The target is an XRE family transcriptional regulator from Bacteroidota.

Target sequence: MNGKKKSKEPKTLLEDQQEIIQKIGDRIKELRISQGHTSSEKFAFENEIDRAQYGRYERGTDMRISTLVRVLRALNIDIETFFSEGFKDKK

Starting nanobody, numbered sequentially along the chain: QVQLVETGGGLVQAGGSLRLSCAASGSNISNYYMGWFRQAPGKEREFVATIASRGRRTYYADSVKGRFTISRDNGKNMVYLQMHSLKPEDTAIYYCAAFDISYDEDDDVEFYWGQGTQVTVSS

Predicted starting complex, target first:
């Protein structure tokens, strides 16, 4: 049984990490809708992605790399192409 | 709100070219993503090409990549699909679509559709 004193400090993403995660979510949503998949819940169900979580990924919630790979396969886009535009660092 | 009318369809031989046009009215398309979708007899409507409202980002179905080009002219309220190297499997009714992608909490998006234009590619 774990002690209750752990995990009091909230875990937050760094601002630059959240920016990238938001861009990934935005791009996933853009791709889904651009391909005519108008319902996020139906899209997730048909591709065996957790329906409750999928909407959160599009809205900028962090995800495992394996989850991203599954989403990209459902969207018929390889990972190199997905990241080819809009993710370059700006100094 | 926005109304869409497709033109430019017709009968063409394999290897030929066609240019489809989509005239929008009722609203300016500069704030809309615009797309082309197609439906062959007995099949579901499928994605062909989409062009973003902002920037120049375009998306293509694998089956048309390298052969079709989507473009837009916001000043004329027009969207185009230039088709080259046409194949019999490109035979379908082609529909123009307009939609606005919200990145807030709206997960689903409603499409505005045109009436469609027939493209027939003979072998």

All structures and outcomes here are computed, not measured, with each effect judged by comparing the scores of predicted interfaces.

Q: In the binder's CDR1, Y33 lies against target E30 and hydrogen-bonds to it. What does Y33N do?

A: It is predicted to destabilize the complex greatly. No reliable binding pose emerges, which suggests that a short amide cannot replace the ring and hydroxyl of tyrosine.

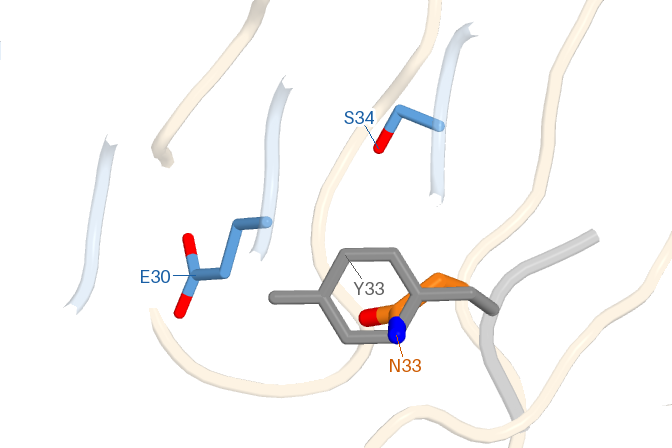
Y33N near target E30 and S34, with the old side chain in gray, the new one in orange and target residues in blue. The close-ups each come from a single predicted structure, whose polar contacts are dashed; a bond that most other predictions lack is treated as absent in the text.

Q: What if Y33V puts a small hydrophobic residue in place of the tyrosine touching target E30?

A: The modelled interface deteriorates sharply, and the binder's placement becomes uncertain. Valine has less reach and no hydroxyl, so hydrophobic character alone seems insufficient.

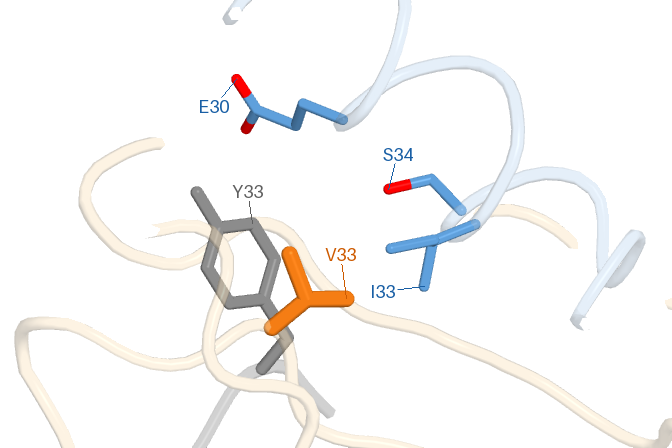
Y33V beside target E30, I33 and S34.

Q: F99, in the binder's CDR3, rests on target I33 and S34. How does F99L fare?

A: This design is far inferior by the score and has no dependable pose. Leucine is still hydrophobic, but this patch of helix may need the broad, flat face of a ring.

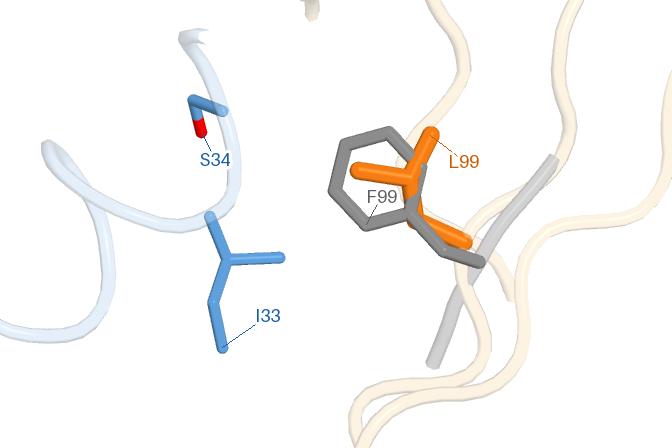
F99L laid onto the earlier design's pose, with target I33 and S34.

Q: Y33K swaps the binder tyrosine that contacts the acidic target E30 for a positive side chain. What follows?

A: The design is predicted to bind much worse. With no trustworthy pose, there is no evidence of a salt bridge, and opposite charge apparently cannot make up for the ring's packing.

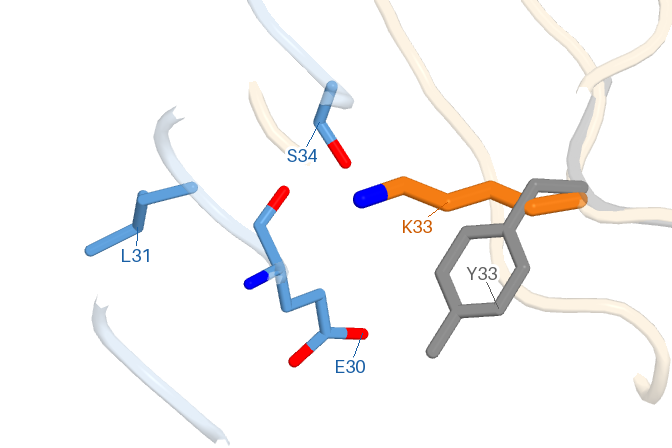
Y33K superimposed on the earlier design's pose, with target E30, L31 and S34.

Q: Y33G removes the side chain that binder position 33 presents to target E30. How does the interface respond?

A: The modelled interface deteriorates severely, leaving no credible pose. Four chemically different replacements give the same result, pointing to a need for tyrosine's combination of packing and hydrogen bonding.

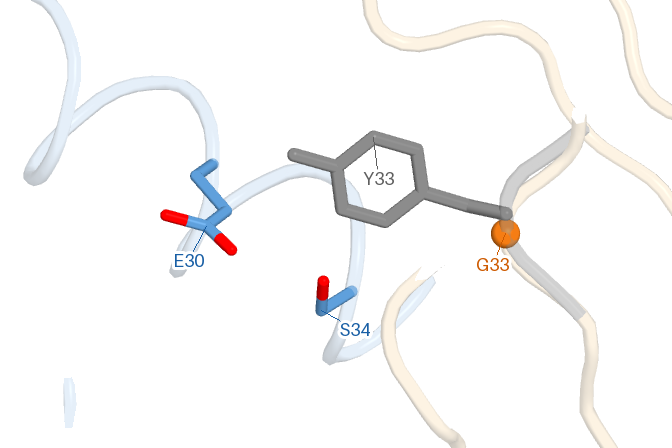
Y33G next to target E30 and S34.

Q: R57, in the binder's CDR2, forms a salt bridge with target E30 while touching the similarly charged target R27. What is the effect of R57Y?

A: The mutation is predicted to destabilize the complex strongly, and the binder cannot be placed with confidence. The salt bridge probably matters more than any repulsion from R27.

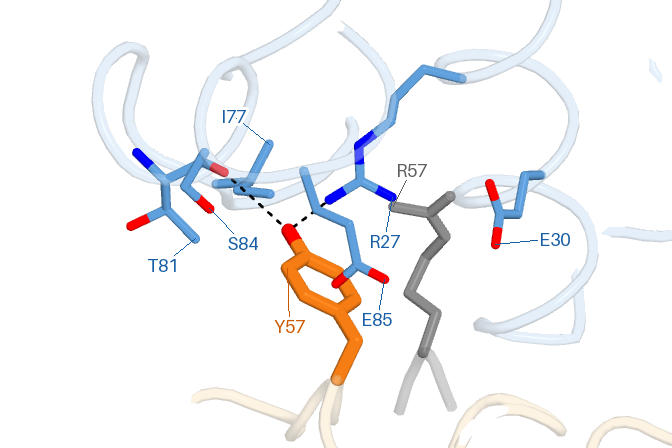
R57Y among target R27, E30, I77, T81, S84 and E85.

Q: D106, in the binder's CDR3, hydrogen-bonds through its backbone to target K29. What does lengthening it with D106E do?

A: The score is about the same, and the starting sequence remains the best design so far. The bond to K29 persists, as is reasonable for a backbone contact, although binder E105 no longer touches target R59.

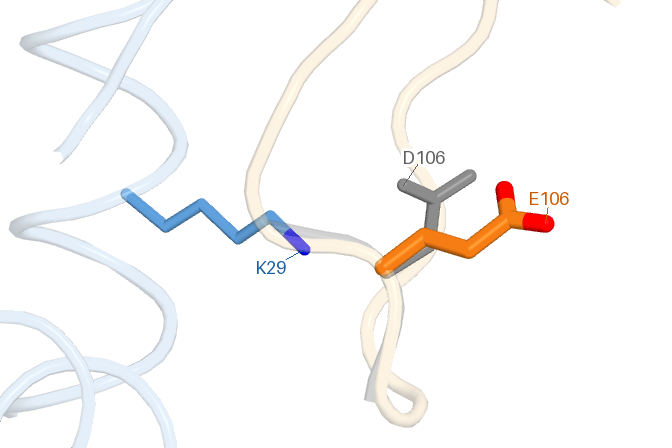
D106E with target K29.

Q: The neighboring binder residue, E105, leans on target R59. What happens with E105S?

A: The modelled interface improves, and E105S is carried forward in the best design so far. The S105 backbone hydrogen-bonds to target K29. Binder D106 gains a salt bridge with target R59, binder R57 now packs against target E30, and binder D107 is no longer close to the like charge of target E58. Removing one acid may let this very acidic loop arrange its other charges more favorably.

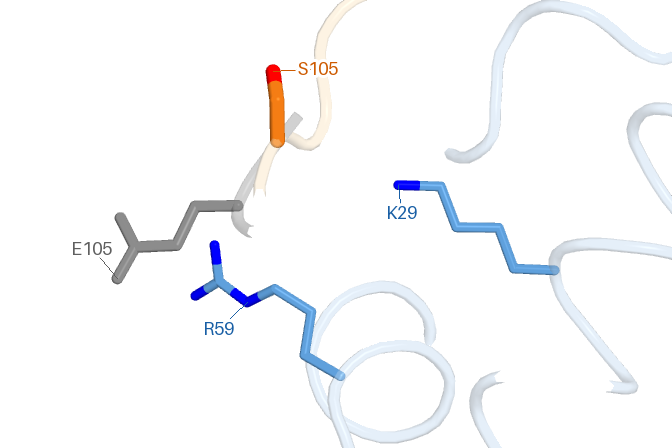
E105S with target K29 and R59.

Q: V109, in the binder's CDR3, contacts target I33. How does V109T, which exchanges a methyl group for a hydroxyl, compare?

A: It is far inferior by the score to the best design so far and yields no reliable pose. Since the two side chains have nearly the same shape, the likely cause is added polarity at a hydrophobic contact.

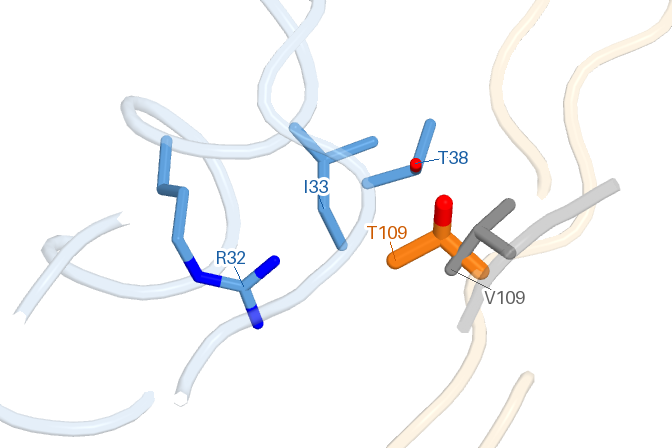
V109T near target R32, I33 and T38.

Q: Binder R57 now both packs against and salt-bridges to target E30, with target R27 still nearby. What does R57G do?

A: The design is predicted to bind far worse, and its pose is uncertain. Glycine cannot supply either contact with E30 and may also loosen CDR2.

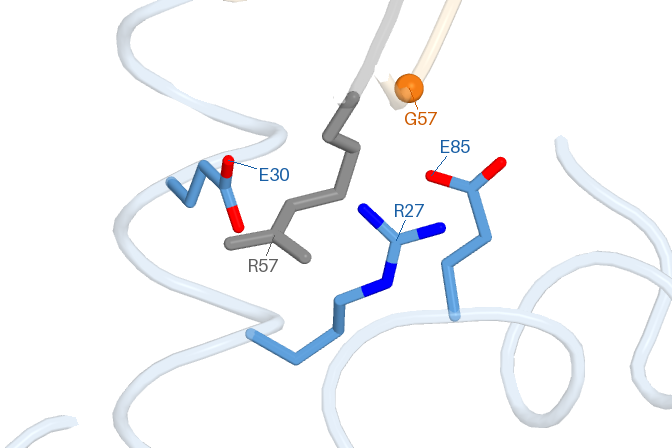
R57G with target R27, E30 and E85.

Q: The backbone of S102, in the binder's CDR3, hydrogen-bonds to target K29. What comes of S102D?

A: It is predicted to stabilize the complex, so the best design so far now carries S102D and E105S. D102 keeps the backbone bond, while binder D108 loses its contact with target T38. These contacts do not explain the gain, though longer-range attraction to the positive K29 is possible.

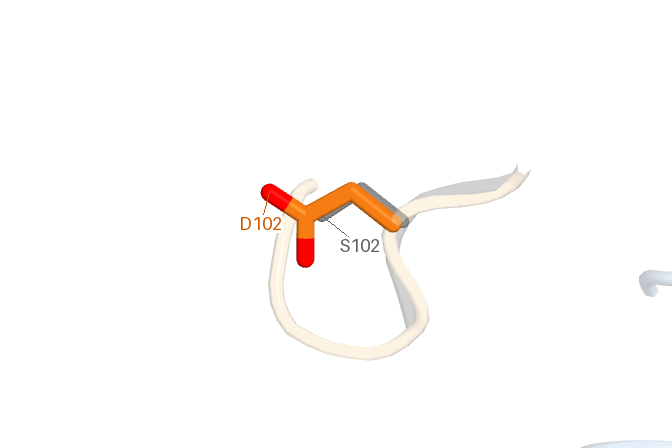
S102D, with no target residue close enough to be drawn.

Q: Binder D106 lies against target R59 and forms a salt bridge with it. How does D106W fare?

A: The modelled interface deteriorates. W106 touches target G55 and R59, and binder Y103 gains packing against target E30, but the salt bridge disappears, as does a backbone-to-backbone hydrogen bond between binder V109 and target T38. The added packing apparently does not repay these losses.

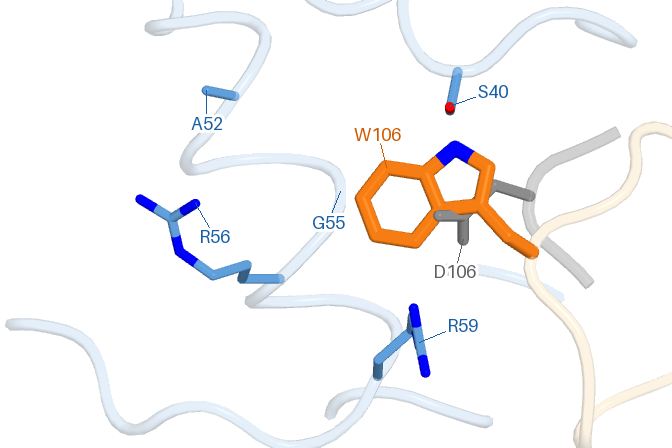
D106W among target S40, A52, G55, R56 and R59.

Q: F111, in the binder's CDR3, sits against target I33, G36 and T38. What is the result of F111R?

A: Much worse binding is predicted, with no convincing pose. A flexible, charged side chain is probably a poor substitute for a ring covering I33 and the adjoining loop.

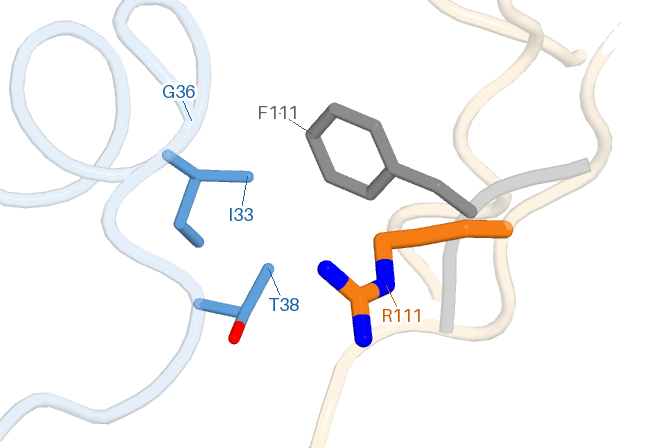
F111R laid onto the earlier design's pose, with target I33, G36 and T38.

Q: Y59, in the binder's CDR2, hydrogen-bonds to target E30 and packs against E30, L31 and S34. What does Y59L change?

A: By the score, very little, and the mutation is not kept. L59 touches only target L31. Binder T50 loses its hydrogen bond to the target S34 backbone, and binder R57 stops packing against target R27. Hydrophobic contact with L31 may be the main requirement here.

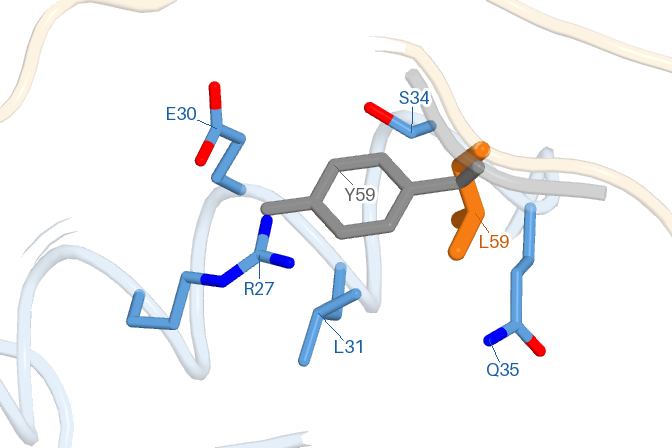
Y59L with target R27, E30, L31, S34 and Q35.

Q: What if Y59Q replaces that same binder tyrosine, which covers target E30, L31 and S34, with a polar amide?

A: The design is inferior by the score. Q59 touches target L31 and hydrogen-bonds to S34, while binder T50 again loses its bond to the S34 backbone. Because the leucine design tolerates that loss, the likelier problem is a polar group beside L31.

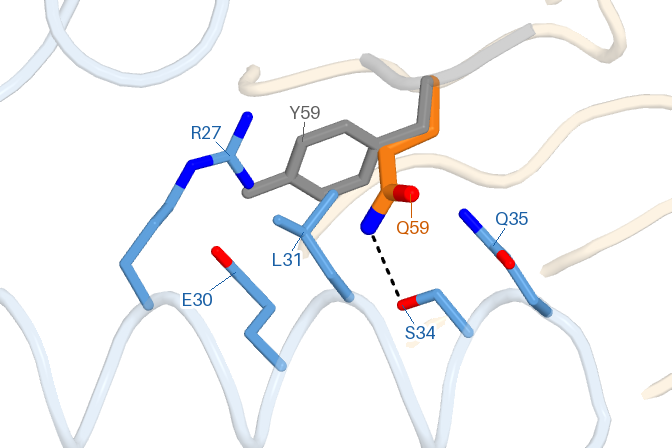
Y59Q with target R27, E30, L31, S34 and Q35.

Q: D106P puts proline in place of the binder aspartate paired with target R59. How does the complex respond?

A: The mutation is predicted to destabilize it. P106 only grazes R59 and may also constrain the loop. Proline and tryptophan both remove the charge, whereas the tolerated glutamate keeps it, suggesting a preference for an acid here.

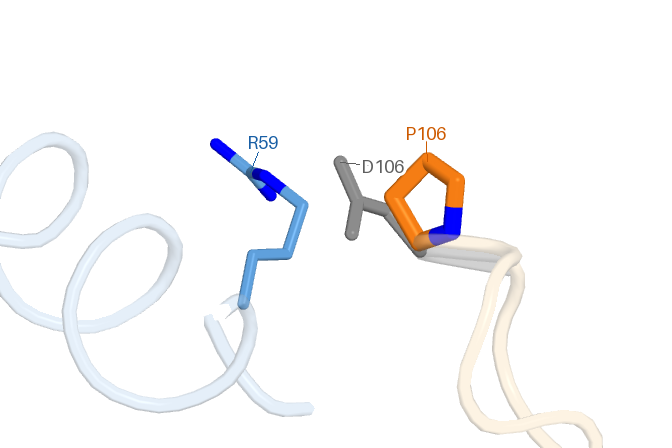
D106P beside target R59.

Q: Binder R57 touches target R27 and forms its salt bridge with target E30. What happens with R57S?

A: The design is predicted to bind worse. S57 hydrogen-bonds to target E85, and binder Y103 gains packing against target E30, but these do not appear to replace the salt bridge. Tyrosine, glycine and serine all lack the positive charge it requires.

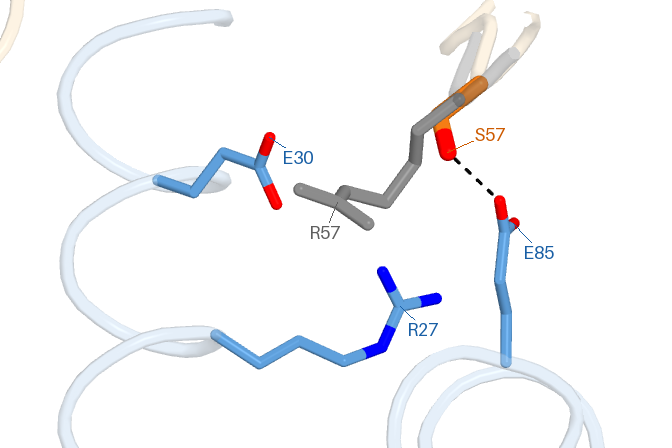
R57S with target R27, E30 and E85.

Q: D108, in the binder's CDR3, contacts target S39. What does D108Y do?

A: The modelled interface deteriorates. Y108 rests on target T38 instead, a shift that does not by itself explain the result.

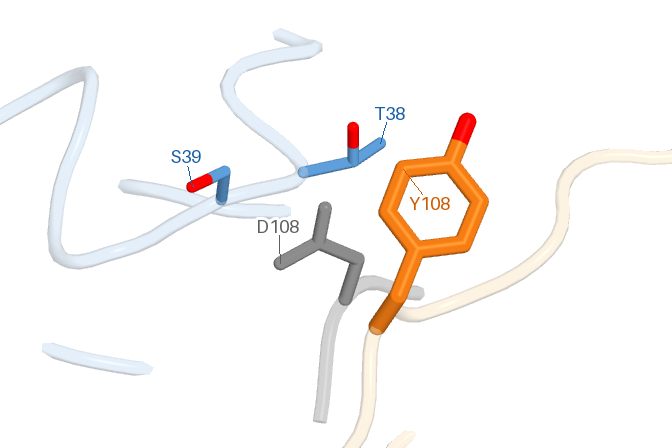
D108Y near target T38 and S39.

Q: F99I substitutes a branched side chain for the binder ring on target I33 and S34. How does it compare with the best design so far?

A: It is far inferior by the score, and no dependable pose is found. As with leucine, a smaller aliphatic side chain seems unable to reproduce the ring's fit.

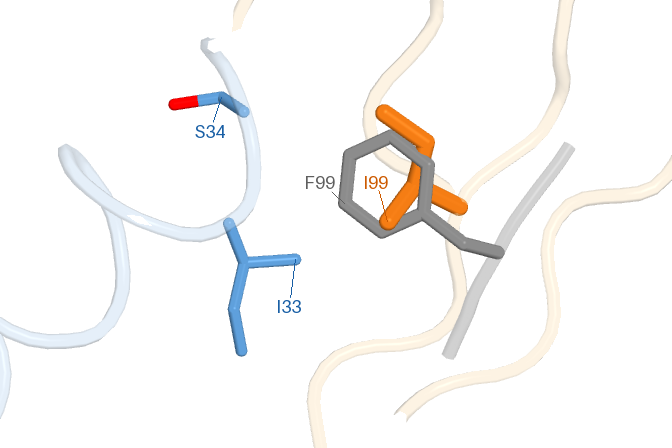
F99I next to target I33 and S34.

The best design overall carries S102D and E105S. It is far superior to the starting nanobody by the score, and its interface is predicted with moderate confidence.

Final sequence: QVQLVETGGGLVQAGGSLRLSCAASGSNISNYYMGWFRQAPGKEREFVATIASRGRRTYYADSVKGRFTISRDNGKNMVYLQMHSLKPEDTAIYYCAAFDIDYDSDDDVEFYWGQGTQVTVSS

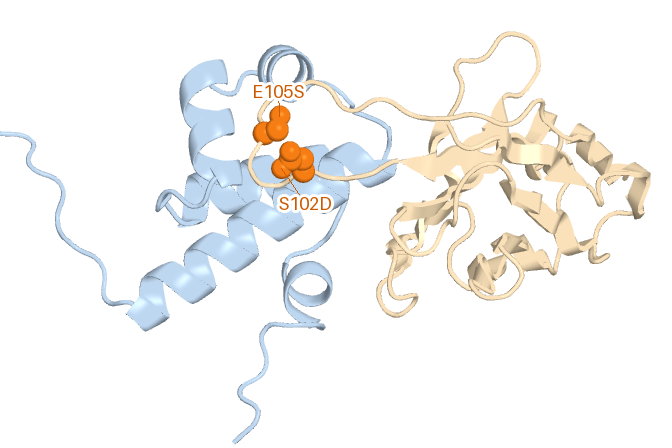
The whole final complex, with the target in pale blue, the binder in pale orange and the side chains changed by S102D and E105S as orange spheres.

The predictions favor a binder that covers the target helix from K29 to Q35 and the loop after it. Around target E30, they favor tyrosine at binder position 33 and a salt-bridging arginine at 57. Around target I33, they favor nonpolar packing from binder F99, V109 and F111, with an aromatic ring at 99. Binder position 59 accepts tyrosine or leucine against target L31.

The predicted gains lie in CDR3, where D102 and S105 make backbone hydrogen bonds to target K29 and an acidic residue at 106 pairs with target R59. The predictions argue against replacing binder Y33, removing the charge at 57 or 106, using aliphatic residues at 99 or tyrosine at 108, and making 59, 109 or 111 more polar.